# Exploring a minibinder's interface with an SH2 domain

The target was the SH2 domain of mouse SH2 domain-containing protein 4B.

Target sequence: WFHGIISRESAEDLLENMTEGAFLVRVSEKIWGYTLSYRLQRGFKHFLVDASGDFYSFLGVDPNRHATLTDLIDFHKEEIITVSGGELLQEPC

Starting minibinder sequence: SPSKKEIIKIYKYKMKYVLEKILTSEEAKDYDPDFLDYLFNMLEEFEALAENNPEQAIKIYKGFVKVLKYYFEKNGLSFDFSFLQ

Predicted structure:
């Protein structure tokens, strides 16, 4: 699921034909960190990852602190990211 | 001290006001669309929590301020955060 430095548009192209819950992680130069790109039923959602400390979390949204990026991903296979969206990480791209 | 219900109303107003100011600024075309969408998603999350989970909505507001500070600091941009206090 780790794609390195790819654009938002390239991430969306990769996820276009996948089902809801498909995801990838990319490096975002303007945000200076990781971004998780997520396939909705219609469209896409992009989550900012906070890695500024010795932990990983979704910036401002997820209070849980994870030791690794893989731990953050694995946690959210079973726990929704937001109440409004109900996002669960299912299919790695 | 204001009630949680009053705090929620104030925070919702502040989030909407700041988003409007960001979107109507001349700099809006230069902001990362992932950043702008993330702020809107946080407002949606705040509204989804506001009635039944006000303590969590307050945490989302604090996260919204954190995301703004993170982006503006990382990109060398200035912004007056005193309104959001």
């Amino acid at each position: 699921w780790f794609h390195g430095i790819i654009s938002r548009e390239s991430a969306e192209d990769l996820l276009e034909n996948m089902t809801e819950g498909a995801f990838l992680v990319r490096v975002s130069e303007k945000i200076w960190g990781y971004t998780l790109s997520y396939r909705l039923q219609r469209g896409f959602k992009h989550f900012l990852v906070d890695a500024s400390g010795d932990f990983y979390s979704f910036l401002g949204v997820d209070p849980n602190r994870h030791a690794t990026l893989t731990d953050l991903i694995d946690f959210h296979k079973e726990e929704i990211i937001t109440v409004s969206g109900g996002e669960l990480l299912q299919e790695p791209c | 001290s204001p009630s949680k219900k009053e705090i929620i109303k104030i925070y919702k107003y502040k989030m909407k006001y700041v988003l409007e100011k960001i979107l109507t600024s001349e700099e809006a075309k230069d902001y990362d669309p992932d950043f702008l969408d993330y702020l809107f998603n946080m407002l949606e999350e705040f509204e989804a929590l506001a009635e039944n989970n006000p303590e969590q909505a307050i945490k989302i507001y604090k996260g919204f301020v954190k995301v703004l500070k993170y982006y503006f600091e990382k990109n060398g941009l200035s912004f007056d955060f005193s309104f959001l206090q």

All structures and changes in binding described here were predicted by computation, not measured.

## Round 1: Asp32Ile and Lys74Asp

The binder's loop residue Asp32, which lay against target Lys30 and Ile31, became isoleucine. Its Lys74, which touched target Trp32 from helix 3 and hydrogen-bonded to it through its own backbone, became aspartate.

The variant's predicted engagement with the target faded, and it was dropped. Ile32 reached only target Lys30, which Asp74 merely grazed. Losing Ile31 and Trp32 as partners probably loosened the hold on this target loop, though neither substitution was tested alone.

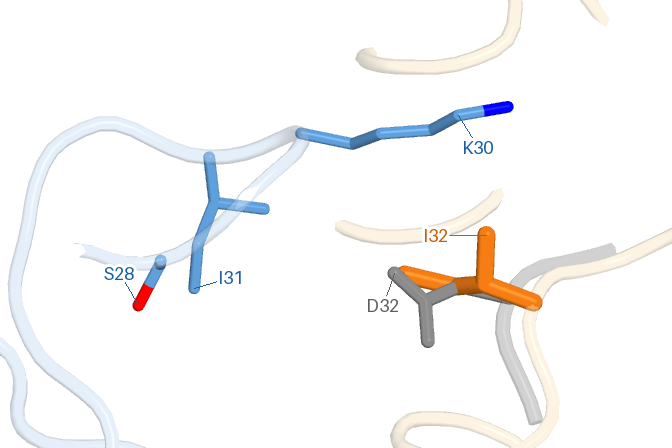
Asp32Ile, with the old side chain in gray, the new in orange, and target Ser28, Lys30 and Ile31 in blue. In every panel, a dashed line is a polar contact in that particular model; the text follows the consensus of the predictions, so the two can differ.

## Round 2: Asp37Gly and Glu45Gln

On binder helix 2, Asp37 had formed a salt bridge with target Arg8. Glu45 had rested against target Thr82 and Val83, hydrogen-bonding to the Val83 and Ser84 backbones and the Ser84 side chain.

Checked in silico, the pair looked like a large downgrade and was discarded. Gly37 made no lasting contact, while Gln45 touched Thr82 and Ser84 without hydrogen bonds. Removing both carboxylates probably released polar anchors, and glycine may also have weakened the helix.

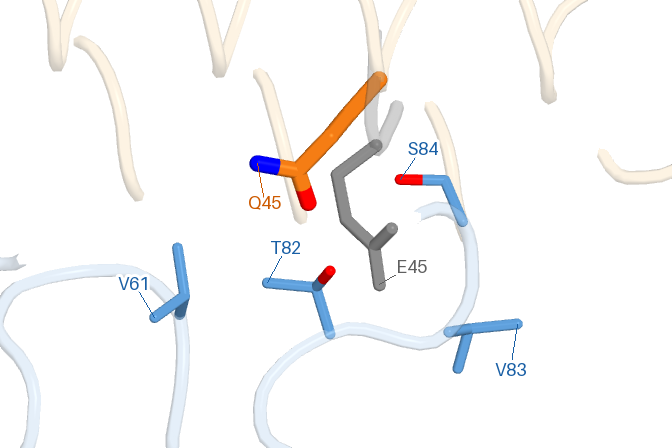
Glu45Gln beside target Thr82, Val83 and Ser84.

## Round 3: Tyr38Met

Methionine replaced binder Tyr38, a helix 2 residue that nestled among target Phe47, Leu48, Leu59 and Val61 and hydrogen-bonded to the Leu59 backbone.

The variant was expected to bind more weakly than the working design, so tyrosine stayed. Met38 kept the other hydrophobic partners but lost Leu59 entirely. A flexible chain with no hydroxyl apparently could not both fill this patch and bond to its edge.

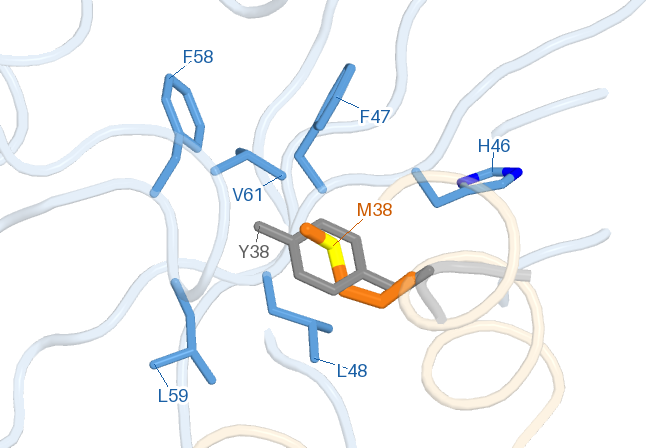
Tyr38Met among target Phe47, Leu48, Leu59 and Val61.

## Round 4: Tyr38Trp

The same binder tyrosine, seated in the target's hydrophobic patch, became tryptophan.

After this substitution, the modelled binder held more loosely, and tyrosine was again retained. Trp38 preserved the hydrogen bond to target Leu59 but lost Phe47 and Val61, while binder Lys66 lost its salt bridge to target Asp50. The larger ring seemed to fit poorly despite offering a hydrogen-bond donor.

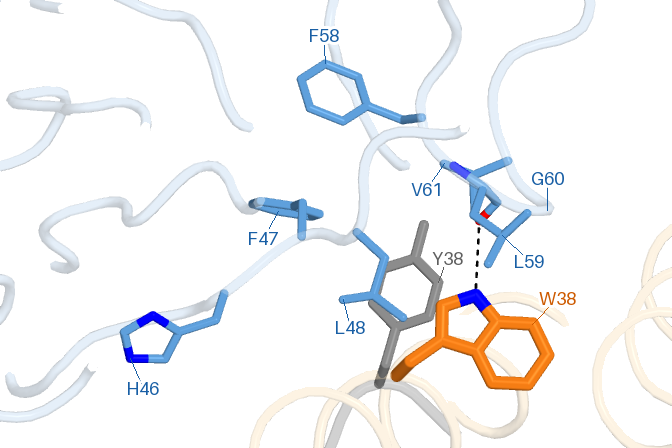
Tyr38Trp with target Phe47, Leu48, Leu59 and Val61.

## Round 5: Leu49Ala and Tyr71Arg

Binder Leu49, on helix 2, had leaned on target Val83, and binder Tyr71, on helix 3, on target Ile31.

Taken together, the substitutions were predicted to leave binding far less tight and were not kept. Arg71 still met Ile31, but Ala49 fell short of Val83, and binder Glu45 lost its hydrogen bond to that valine despite gaining other polar partners. Reduced hydrophobic cover and a charge beside isoleucine could both have contributed.

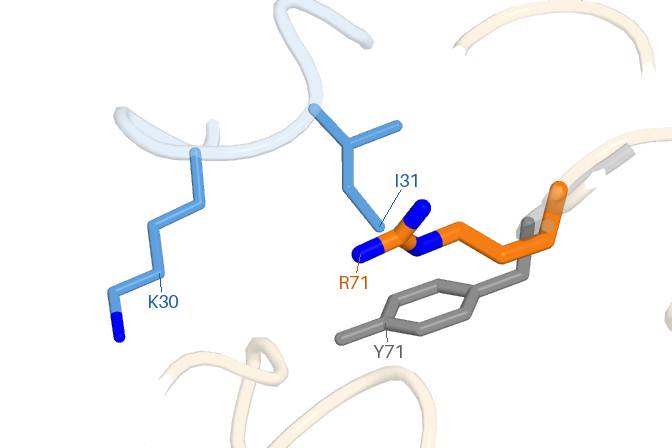
Tyr71Arg next to target Lys30 and Ile31.

## Round 6: Asp34Gln and Val67Phe

Binder Asp34, on helix 2, had formed salt bridges with target Arg8 and Arg26 and touched His46. Binder Val67, on helix 3, had contacted target Leu59.

Computed engagement weakened, leaving the working design unchanged. Gln34 touched target Ile31 and His46 but neither arginine, while Phe67 reached Leu48 as well as Leu59. The extra packing probably could not repay the lost charge pairing, although the effects were not separated.

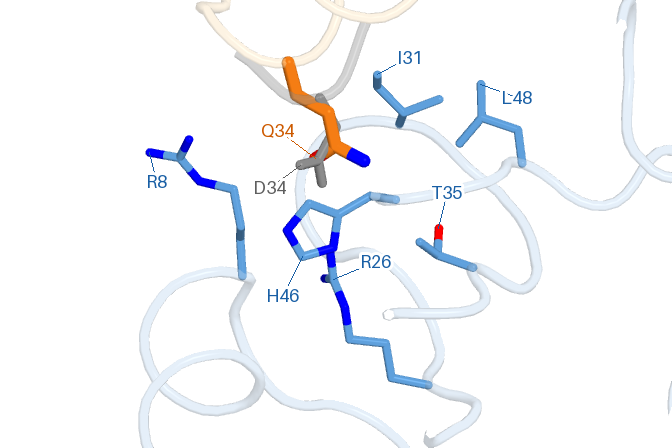
Asp34Gln with target Arg8, Arg26, Ile31 and His46.

## Round 7: Lys74Tyr

Tyrosine replaced binder Lys74, whose partner had been target Trp32, through packing and a backbone hydrogen bond.

In silico, this looked like an upgrade, and the variant became the working design. Tyr74 gave up the hydrogen bond but spread across target Lys30, Ile31 and Trp32, and binder Glu44 gained a salt bridge to target Lys45. A broad aromatic ring plausibly covered the loop's nonpolar surfaces better than lysine or the earlier aspartate.

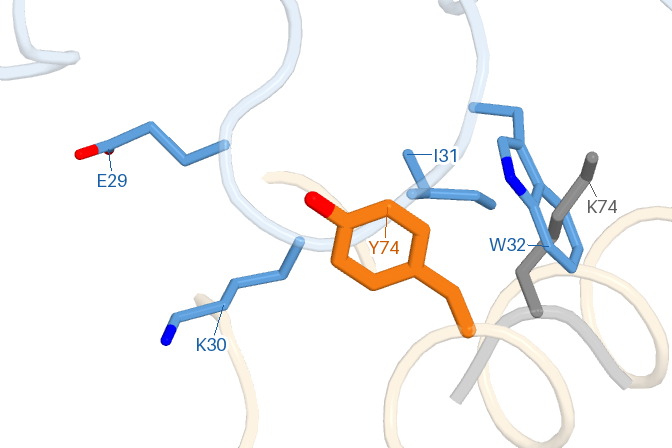
Lys74Tyr alongside target Lys30, Ile31 and Trp32.

## Round 8: Tyr38Gln

Glutamine replaced binder Tyr38, which in the updated model hydrogen-bonded to target Thr35 and sat against Thr35, His46, Phe47 and Leu48.

This variant was expected to bind much more weakly and was set aside. Gln38 hydrogen-bonded to the target's Leu48 and Leu59 backbones but packed only against Leu48. Together with methionine and tryptophan, it suggested that this site needed a well-fitted ring, for which hydrogen bonds alone could not compensate.

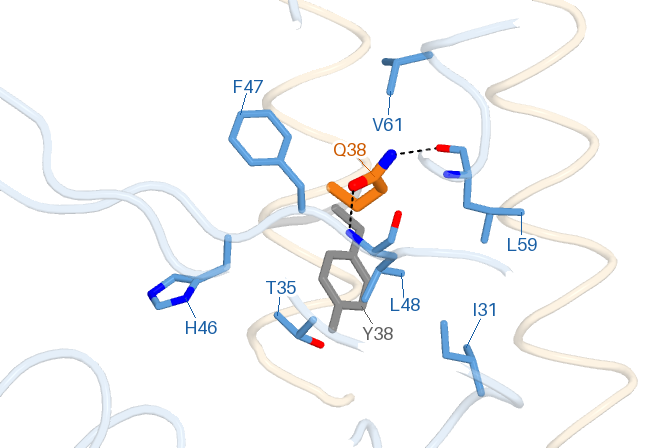
Tyr38Gln amid target Thr35, His46, Phe47, Leu48 and Leu59.

## Round 9: Asn41Ile and Ala57Gly

Binder Asn41, on helix 2, had hydrogen-bonded to the backbone of target His46. Binder Ala57, on helix 3, had no regular target partner.

After both substitutions, predicted binding tightened, and both entered the working design. Ile41 lay against target Lys45 and Phe47, while Gly57 remained out of contact. Isoleucine plausibly suited the phenyl ring and the lysine's hydrocarbon stem, but an indirect contribution from glycine could not be excluded.

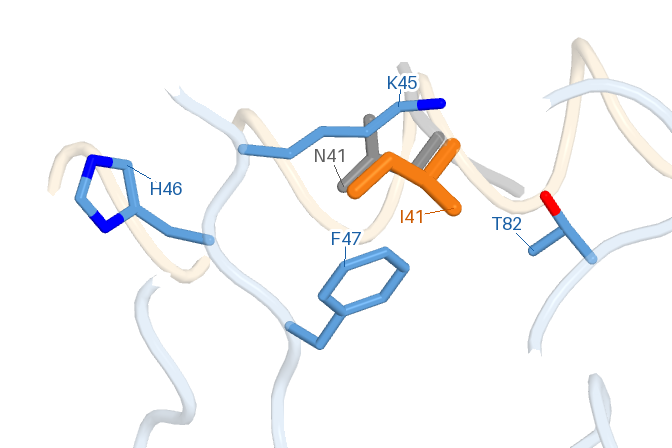
Asn41Ile near target Lys45, His46 and Phe47.

## Round 10: Ile41Asn and Tyr70Ile

Binder Ile41, beside target Lys45 and Phe47, reverted to asparagine. Binder Tyr70, which touched target Trp32 and Leu59 from helix 3, became isoleucine.

Taken as a pair, these gave looser modelled binding and were rejected. Asn41 regained its bond to target His46 and kept Phe47 but lost Lys45, while Ile70 reached only target Ile31. Reduced packing at either position could have explained the decline.

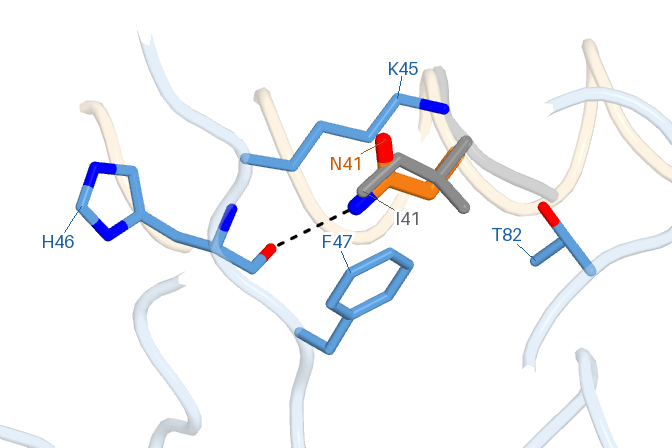
Ile41Asn with target Lys45, His46 and Phe47.

## Round 11: Leu19Ile and Asp30Asn

Binder Leu19, on helix 1, had made no persistent target contact. The binder's loop residue Asp30 had used its backbone to hydrogen-bond to target Lys30.

Predicted engagement remained about steady, and neither substitution was adopted. Ile19 stayed off the interface, and Asn30 kept the same bond. A contact made by the main chain probably depended little on which similar side chain was attached.

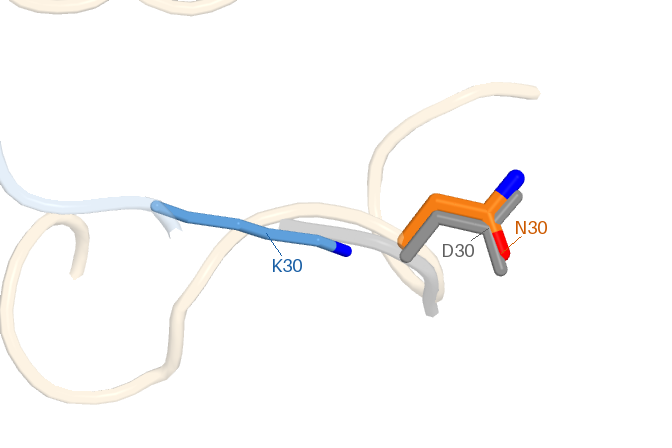
Asp30Asn beside target Lys30.

## Round 12: Gln56Arg

Arginine replaced binder Gln56, a helix 3 residue that only brushed target Gly60 and Val61.

Checked computationally, the substitution looked like a wash, so glutamine stayed. Arg56 added a hydrogen bond to the Val61 backbone. At the interface's rim, competition from water and the cost of ordering a long side chain may have cancelled that gain.

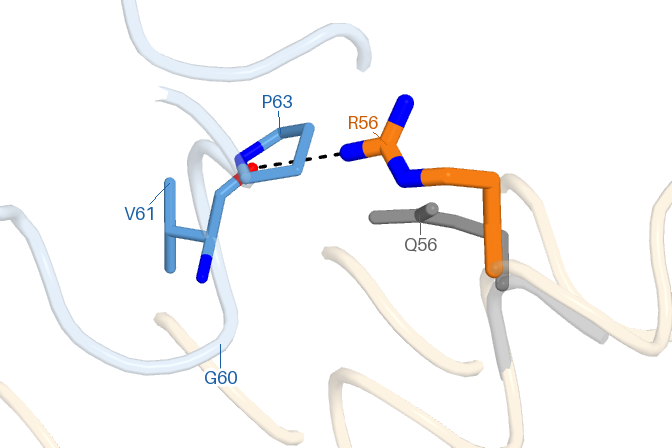
Gln56Arg near target Gly60, Val61 and Pro63.

## Round 13: Ile60Leu

Binder Ile60, which skimmed target Gly60 from helix 3, became its isomer leucine.

The variant was expected to bind more weakly than the working design and was dropped. Leu60 gained contact with target Val61, but binder Val67 and Tyr71 both lost target Trp32. The altered branching may have shifted helix 3, trading a local gain for losses farther along.

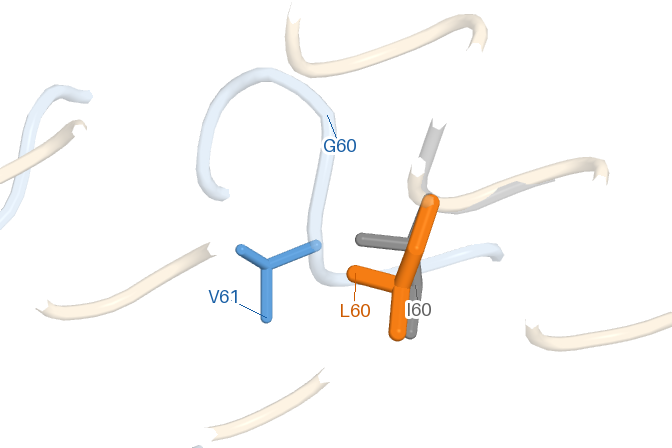
Ile60Leu next to target Gly60 and Val61.

## Round 14: Phe35Tyr and Asn75Tyr

Binder Phe35, on helix 2, had scarcely reached target Ile31 and Leu48. Binder Asn75, on helix 3, had touched target Lys30 and hydrogen-bonded to its backbone.

After both became tyrosine, computed binding was far looser, and the pair was discarded. Tyr35 settled against Ile31, but Tyr75 lost the hydrogen bond and only grazed Lys30, which also lost its bond to binder Asp30. Added bulk at either site may have disturbed the fit around this target loop.

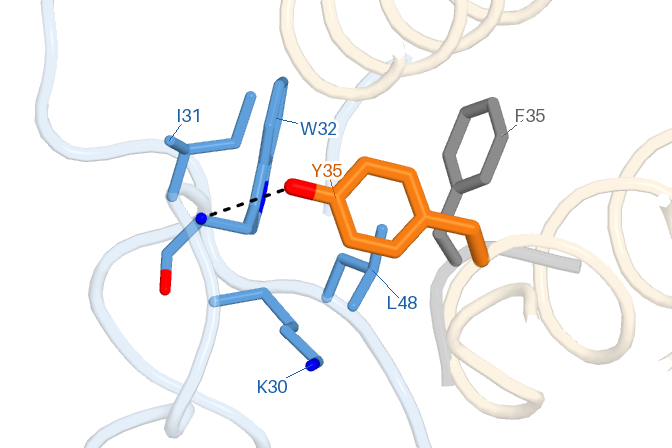
Phe35Tyr with target Lys30, Ile31, Trp32 and Leu48.

## Round 15: Gln56Phe

Binder Gln56, still in glancing contact with target Gly60 and Val61, became phenylalanine.

Taken alone, this variant was predicted to bind about as tightly as the working design, which was retained. Phe56 found no stable target partner. The similar results for glutamine, arginine and phenylalanine suggested that this position contributed little.

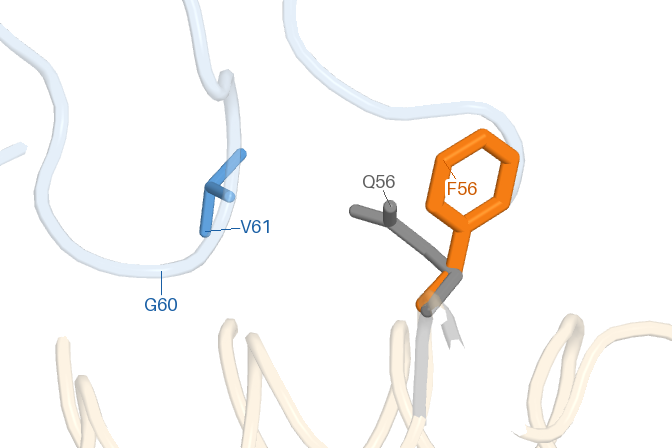
Gln56Phe with target Gly60 and Val61.

## Round 16: Asp32Gly and Tyr70Leu

Binder Asp32 had rested against target Lys30 and Ile31, and binder Tyr70 against target Trp32 and Leu59.

Predicted engagement fell sharply, and neither substitution was kept. Gly32 only brushed target Glu29 and Lys30. Leu70, like Ile70 earlier, reached just Ile31, and binder Val67 and Tyr71 lost target Trp32. Aliphatic side chains seemed unable to span the tyrosine's site, though a more flexible glycine loop may also have mattered.

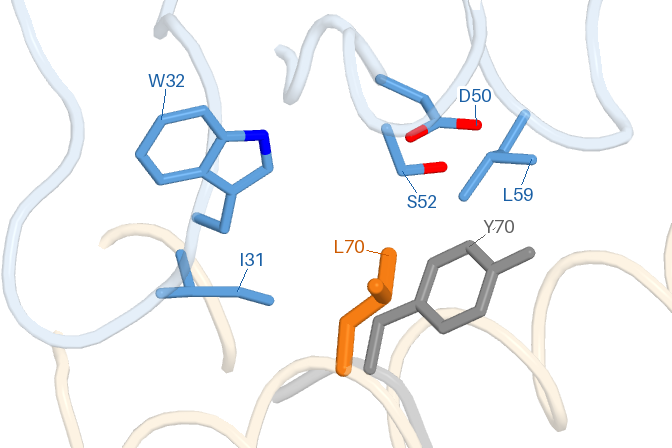
Tyr70Leu among target Ile31, Trp32 and Leu59.

## The resulting design

The best design carried Asn41Ile, Ala57Gly and Lys74Tyr. It was predicted to bind far better than the starting design, and its interface was modelled with confidence.

Final sequence: SPSKKEIIKIYKYKMKYVLEKILTSEEAKDYDPDFLDYLFIMLEEFEALAENNPEQGIKIYKGFVKVLKYYFEYNGLSFDFSFLQ

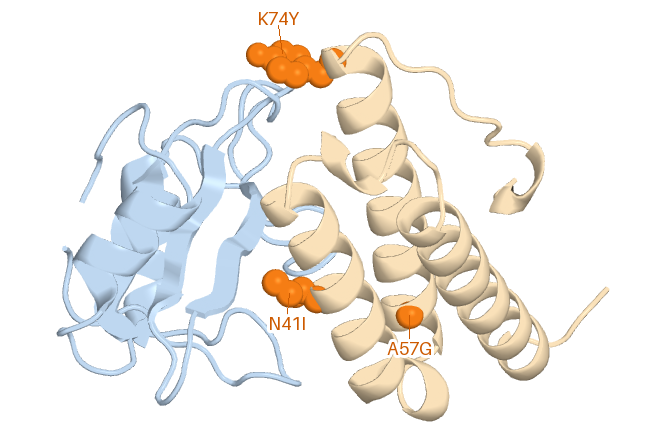
The whole final complex, with the target in pale blue, the binder in pale orange, and side chains that differ from the start as orange spheres.

## What this target wants from a binder

On binder helix 2, the predictions favored a hydrophobic centre flanked by acidic anchors. Tyr38 suited the patch around target Phe47 and Leu48 better than methionine, tryptophan or glutamine. Paired substitutions, which gave less direct evidence, supported Asp34 and Asp37 facing the target's arginines, Glu45 bonding to target Val83 and Ser84, and nonpolar side chains at binder positions 41 and 49.

On helix 3, they favored aromatic cover for the target loop from Lys30 to Trp32, most clearly from binder Tyr74 and probably from Tyr70 and Tyr71, with the small, polar Asn75 bonding to that loop's backbone.

The predictions argued against neutralizing the anchors, replacing these tyrosines, crowding the target loop or swapping binder Ile60 for leucine. New contacts at the rim offered little, and preserving the central fit appeared to matter more.